Researcher: How does a small helical protein grip a surface where aromatic rings lie among charged side chains and exposed backbone? The target is a DUF6950 domain-containing protein from Devosia.

Target sequence: MPWPPAIPARVPGWERAFVAVMTEQLALPFGWSPDAHCLGTPALLCVGMTGVDPMHGFKRHSTEAAAWKQLFKLGFSDVEGALQAVFPEISPLLARRGDCGILDQEVEGRPSIATFVIMGSQAVGRSPRGPVYVPVGALRRCFAIGAP

Starting minibinder: NQSPAAAEYLLEQFDKHKGFMRPILGTEEFSEVAGVPAKKLRRMSDEEMKEFIVQNSVTVLDFIES

Here is the predicted structure of the unmutated complex.
Amino acid sequence: MPWPPAIPARVPGWERAFVAVMTEQLALPFGWSPDAHCLGTPALLCVGMTGVDPMHGFKRHSTEAAAWKQLFKLGFSDVEGALQAVFPEISPLLARRGDCGILDQEVEGRPSIATFVIMGSQAVGRSPRGPVYVPVGALRRCFAIGAP
Amino acid sequence: NQSPAAAEYLLEQFDKHKGFMRPILGTEEFSEVAGVPAKKLRRMSDEEMKEFIVQNSVTVLDFIES
């Protein structure tokens, strides 16, 4: 099966899946776990909202190093490149609740690419101090989760 | 322990794929193998990390390819 898979339109009732995924994800401790990393939340949203797992061609990993090694070995330079490969880019002006985007942040004194989920007029990301909300227009790039 | 060939390869990979190579080398798994606190590895500058890669090239290569 070619990767990445074609992502279909969101299913009826996708809003309940969106709330369930985001409630769980925002309750997790900051840091990496199998369920809490930059590529995990968009993938979980995609599964819940469309029924398609965009990571289906990858082995699921129980360690942080294994997860990053797989993306490194696929030839991606960073999280931004991986998101672009999986999800269509869209203008922040057209992005809607359930889509995602990225913003550059600083973590432990180093640049980092943070993934944000669009809630409406604001998008939410995770940080060491808890959830961070920004206007959608502050996101550098946005990606659609689910075909139009 | 060091290998000039491993170091050359790893520095090229670092320049091209830093956005995943830094997270890999900042994990607790690598910290245990290298004997360096993960927090220190995550806070290194890019130049400090390149020097670390050169000085520890065999360890880094073996970890990445494992």

Modeller: It has to cover the rings while giving nearby polar groups suitable partners. The structures and rankings here all come from computation, with no affinity measured.

Researcher: What happens with the binder substitutions H17W and I24F?

Modeller: The variant ranks far lower. Loop residue H17 lies against target F72 and G75 and hydrogen-bonds to the F76 backbone, while I24 in helix 2 contacts target W68, K69 and F72. Larger rings may crowd these spots, but no reliable binding mode emerges to show it.

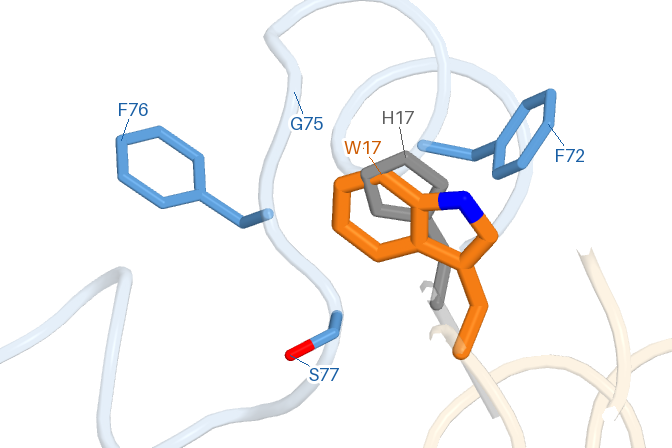
Binder H17W near target F72, G75 and F76, with the old side chain gray, the new one orange and target residues blue. Throughout, dashed lines are the polar contacts of just the one model drawn; the description keeps to bonds found in a majority of the models.

Researcher: What about Q13R, E29R and M44P?

Modeller: They are predicted to be very harmful. Originally, Q13 in helix 1 touches target F72, E29 in helix 3 meets target T63 and A65, and loop residue M44 grazes target R110. The variant's placement is uncertain. Added positive charge near target lysines, or proline's backbone constraint, could be responsible.

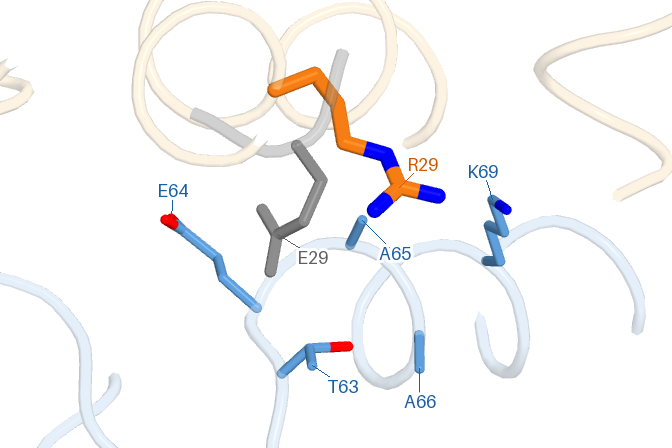
Binder E29R, overlaid on the earlier pose, near target T63, A65 and K69.

Researcher: And H17R with E29Q?

Modeller: This pair ranks higher and becomes the current lead. R17 stretches along target F72, G75, F76 and S77, hydrogen-bonding to the backbone of F72 instead of F76. Q29 keeps the old contacts and adds a hydrogen bond to target A65's backbone. Unlike a carboxylate, its amide can donate to a carbonyl. Either substitution could account for the gain.

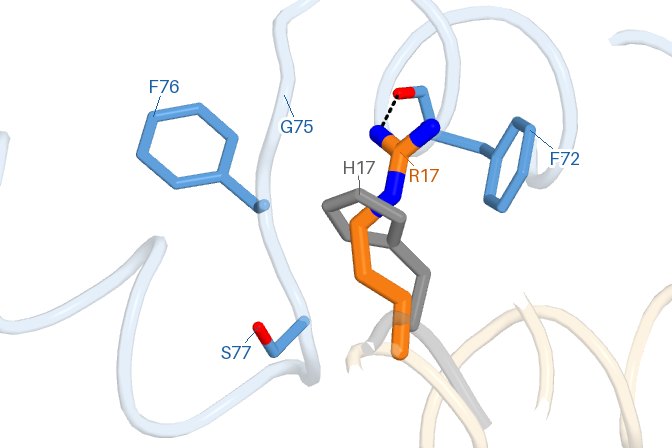
Binder H17R beside target F72, G75, F76 and S77.

Researcher: How do Q13K, R17S and K18R fare?

Modeller: Much lower in the ranking. K13 leans more on target F72, and R18 in helix 2 only brushes target S77, as the lysine does. S17 retains contact with target F72 alone and loses the hydrogen bond. Serine is probably too short to span this loop, though its effect isn't isolated.

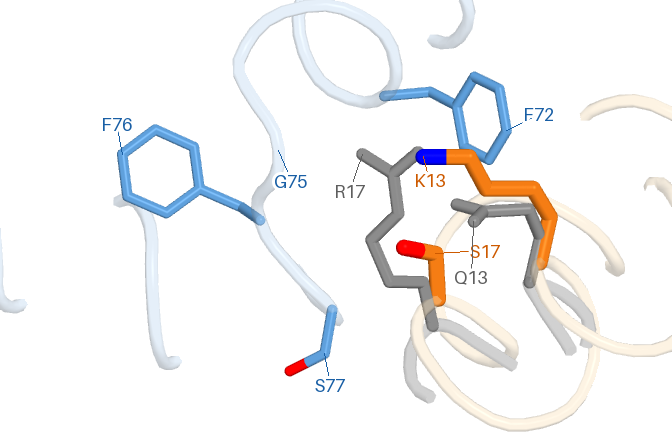
Binder R17S and Q13K near target F72, G75, F76 and S77.

Researcher: Suppose we make R22H, Q29K and R42Y.

Modeller: That combination ranks far below the current lead. R22 in helix 2 sits against target R110, a like charge, so replacing it might seem attractive. But the variant also removes Q29's amide and the salt bridge from R42 in helix 4 to target E108. Without a dependable model of the complex, the costs can't be separated.

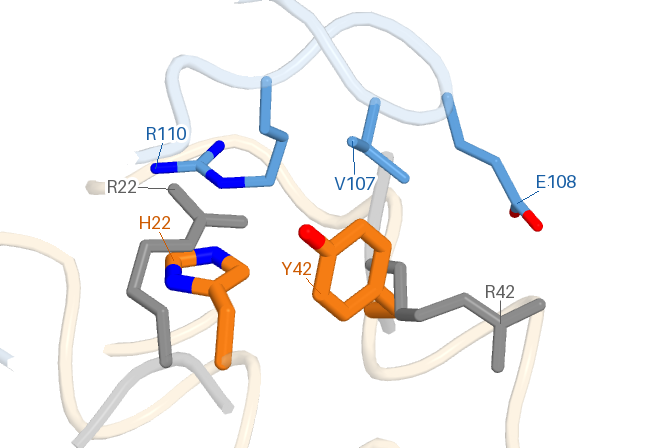
Binder R42Y and R22H near target E108 and R110.

Researcher: What do R17Q, R22Y and Q29E do?

Modeller: Together they are predicted to be harmful. Q17 hydrogen-bonds to the backbones of target F72 and F76 but covers less of the loop. Y22 rests against target R110 without the repulsion. However, E29 forfeits the bond to target A65, and backbone hydrogen bonds from binder F20 to target S77 and binder S66 to target K73 disappear. Those losses may outweigh the gains.

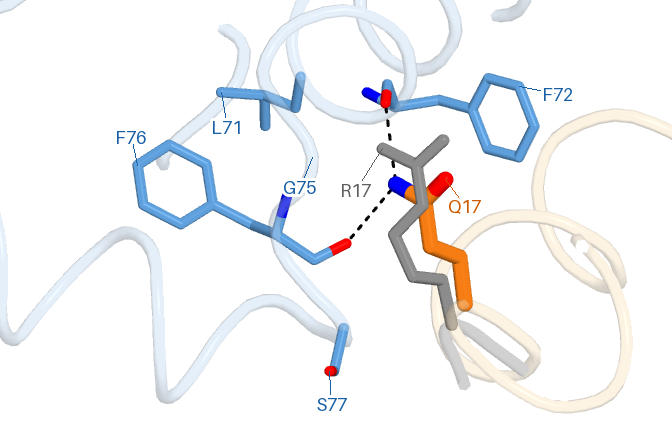
Binder R17Q near target F72, G75 and F76.

Researcher: How about P23A and I64L?

Modeller: The variant ranks higher, and both carry forward. A23 contacts target W68 just as proline does. In helix 5, L64 only skims target K69 and K73, whereas I64 touches target F72 and hydrogen-bonds through its backbone to K73. The contacts don't explain the improvement. Alanine and leucine both favor helices, which might help.

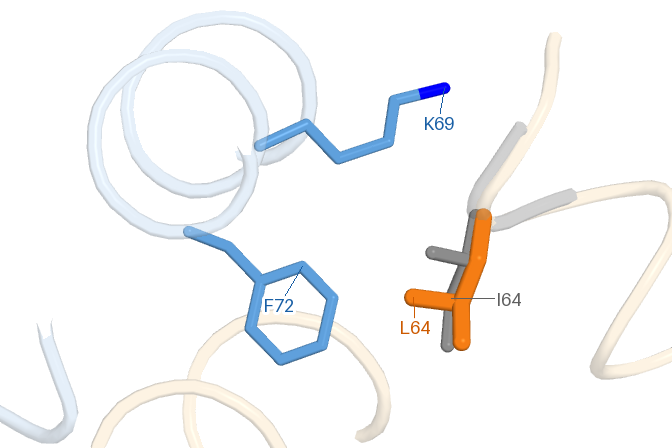
Binder I64L beside target K69 and F72.

Researcher: And Q13E with F14W?

Modeller: They rank lower. E13 has less contact with target F72 than glutamine does, and a carboxylate is a poor partner for a ring face. Binder position 14, in helix 1, makes no lasting target contact with either side chain, so any effect there is presumably indirect.

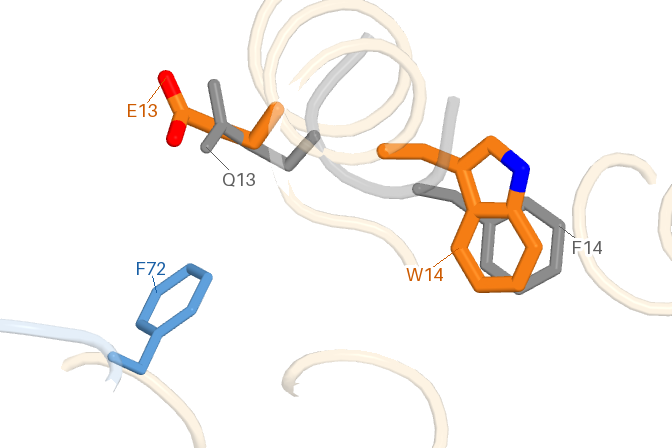
Binder Q13E and F14W with target F72.

Researcher: What comes of Q2V, R17Q and E65Q?

Modeller: They are predicted to be helpful, giving a new current lead. Q17 adds a hydrogen bond to target F76's backbone to the one with F72, and lies along F72, G75, F76 and S77. An amide, both donor and acceptor, suits exposed backbone. Binder position 2 stays off the interface, and 65 still just grazes target K73. Binder F63 gains contact with target K69, while Q13's contact with target F72 fades and K16 loses its bond to target S77. R17Q also appears in a lower-ranking variant, so the accompanying residues seem to matter.

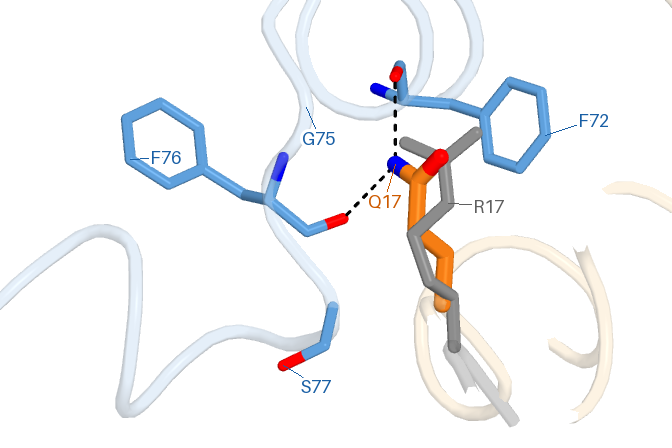
Binder R17Q alongside target F72, G75, F76 and S77.

Researcher: Where do Q13E, Q17K and A23H land?

Modeller: Below the current lead. K17 covers the same target residues but loses the hydrogen bond to F76, a plausible cost of giving up the amide. H23 still meets target W68 and E13 remains marginal against target F72, so the contacts say little about those two.

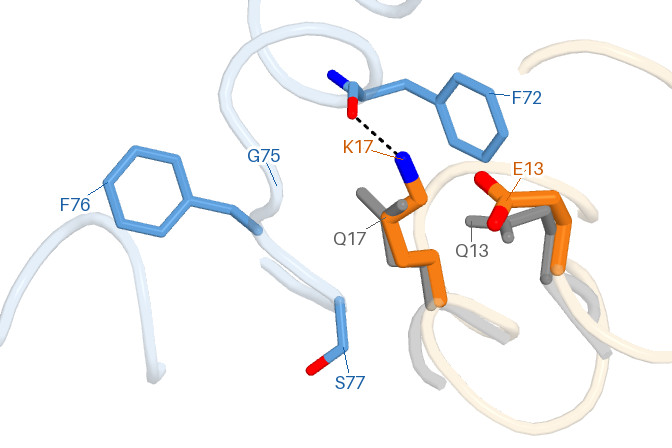
Binder Q17K and Q13E near target F72, G75, F76 and S77.

Researcher: What about Q17E, A23L and Q29F?

Modeller: The ranking falls sharply, and the binder has no trustworthy placement. Both glutamines hydrogen-bond to the target backbone, and neither glutamate nor phenylalanine offers a side-chain donor. Leucine also adds bulk beside target W68. Any of these could contribute.

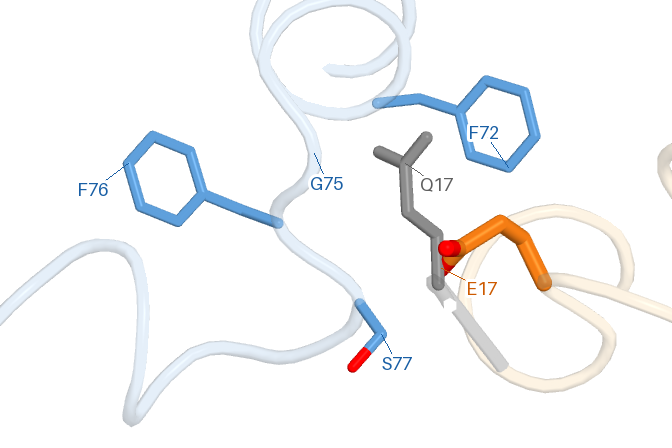
Binder Q17E near target F72, G75, F76 and S77.

Researcher: And F20H, A23V and M44E?

Modeller: These are predicted to be strongly harmful. F20 in helix 2 nestles among target W68, L71, F72, F76, S77, D78, V79 and A82, a largely nonpolar pocket that polar histidine may suit poorly. Valine is less helix-friendly than A23, and M44E alters a residue whose backbone bonds to target R110. The pose is too uncertain to assign blame.

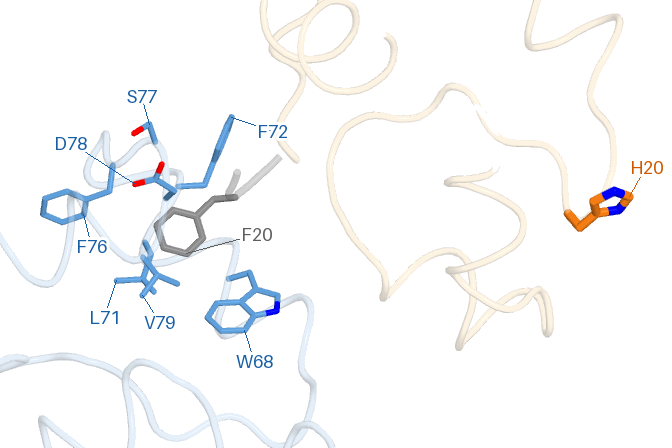
Binder F20H, overlaid on the earlier pose, among target W68, L71, F72, F76 and V79.

Researcher: How does G19Q with Q65E compare?

Modeller: It ranks far lower. G19 in helix 2 makes a backbone-to-backbone hydrogen bond with target S77. Q19 touches target D78 instead, and the bonds to S77 from both binder positions 19 and 20 vanish. A side chain probably prevents that close approach. Binder E65 still only brushes target K73, while Q13 regains contact with target F72.

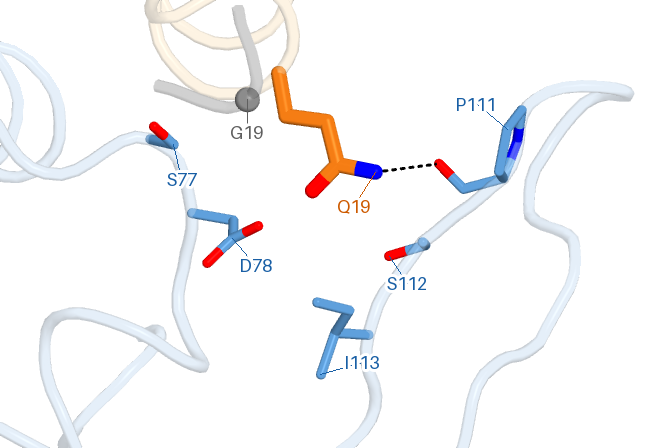
Binder G19Q beside target S77 and D78.

Researcher: And G19Q paired with Q13E?

Modeller: That ranks lower too. E13 contacts target F72 and binder K16 recovers its bond to target S77, but Q19 again meets target D78 and the same two backbone bonds disappear. Binder Q17 also loses its packing against target F76 and S77. The repeated pattern suggests that glycine lets the backbones meet.

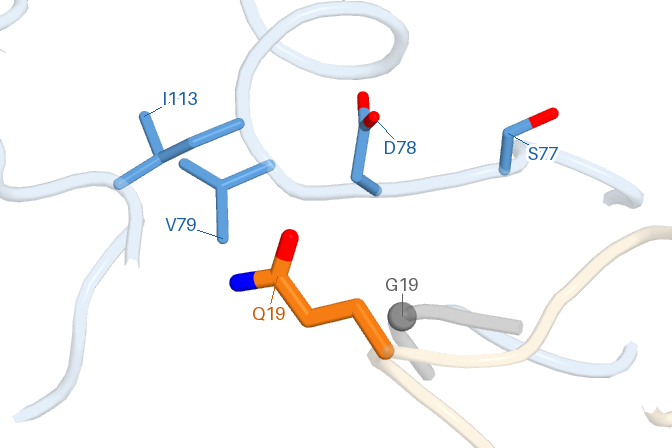
Binder G19Q near target S77, D78 and V79.

Researcher: What is the effect of Q29F and F63P?

Modeller: Severe harm is predicted, with no well-defined complex. Binder F63 in helix 5 lies against target A65 and K69, its backbone hydrogen-bonding to K69. Proline removes the aromatic ring and may distort the helix, while F29 lacks the amide that bonds to target A65.

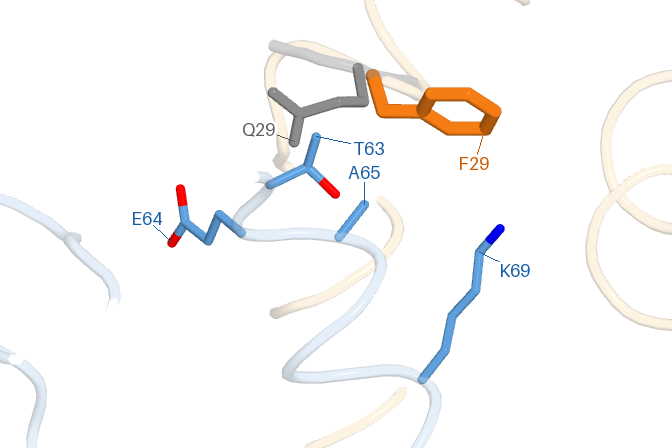
Binder Q29F, overlaid on the earlier pose, near target T63, A65 and K69.

Researcher: What about F20I and I24R?

Modeller: They rank much lower, leaving the binding mode unresolved. Branched isoleucine may fill F20's pocket less well than a flat ring. Arginine replaces I24's nonpolar contact with target W68 and F72 with a positive charge near target K69. Both explanations remain inferences.

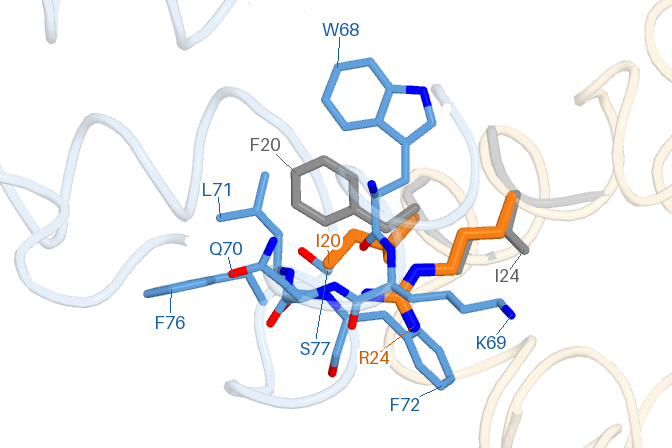
Binder F20I and I24R, overlaid on the earlier pose, near target W68, K69, F72 and F76.

Researcher: Which design is best overall?

Modeller: The current lead, carrying Q2V, H17Q, P23A, E29Q, I64L and E65Q. It ranks far above the start, and its interface is confidently predicted.

Final sequence: NVSPAAAEYLLEQFDKQKGFMRAILGTEQFSEVAGVPAKKLRRMSDEEMKEFIVQNSVTVLDFLQS

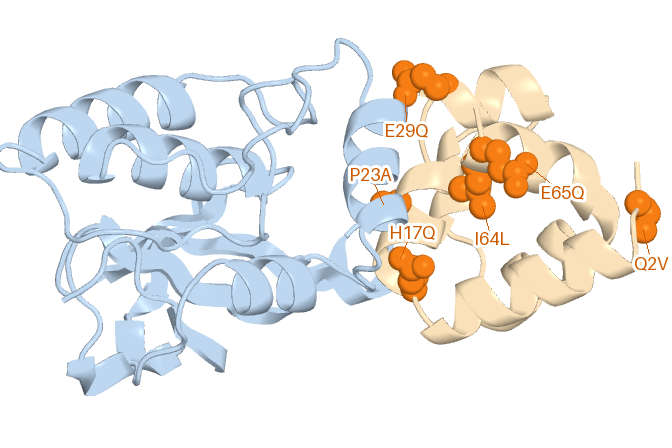
The final complex, with the target pale blue, the binder pale orange and side chains that differ from the start as orange spheres.

Researcher: So what does this target want from a binder?

Modeller: The predictions favor a nonpolar center, with binder F20 in the pocket lined by target W68, L71, F72, F76 and V79, and I24 and a small A23 beside it. Around that, they favor hydrogen bonds to the target backbone: glycine at binder position 19 to approach target S77, and glutamines at 17 and 29 to reach target F72, F76 and A65. At the edges, the best design keeps salt bridges from binder R42 and D46 to target E108 and R110, with binder F63, L64 and S66 along target K69, F72 and K73.

They disfavor glutamine at binder position 19, polar or branched replacements at 20, extra bulk at 23 or 24, charged or aromatic residues at 29, glutamate at 13 and proline at 63. Every variant combines substitutions, so each preference remains an inference.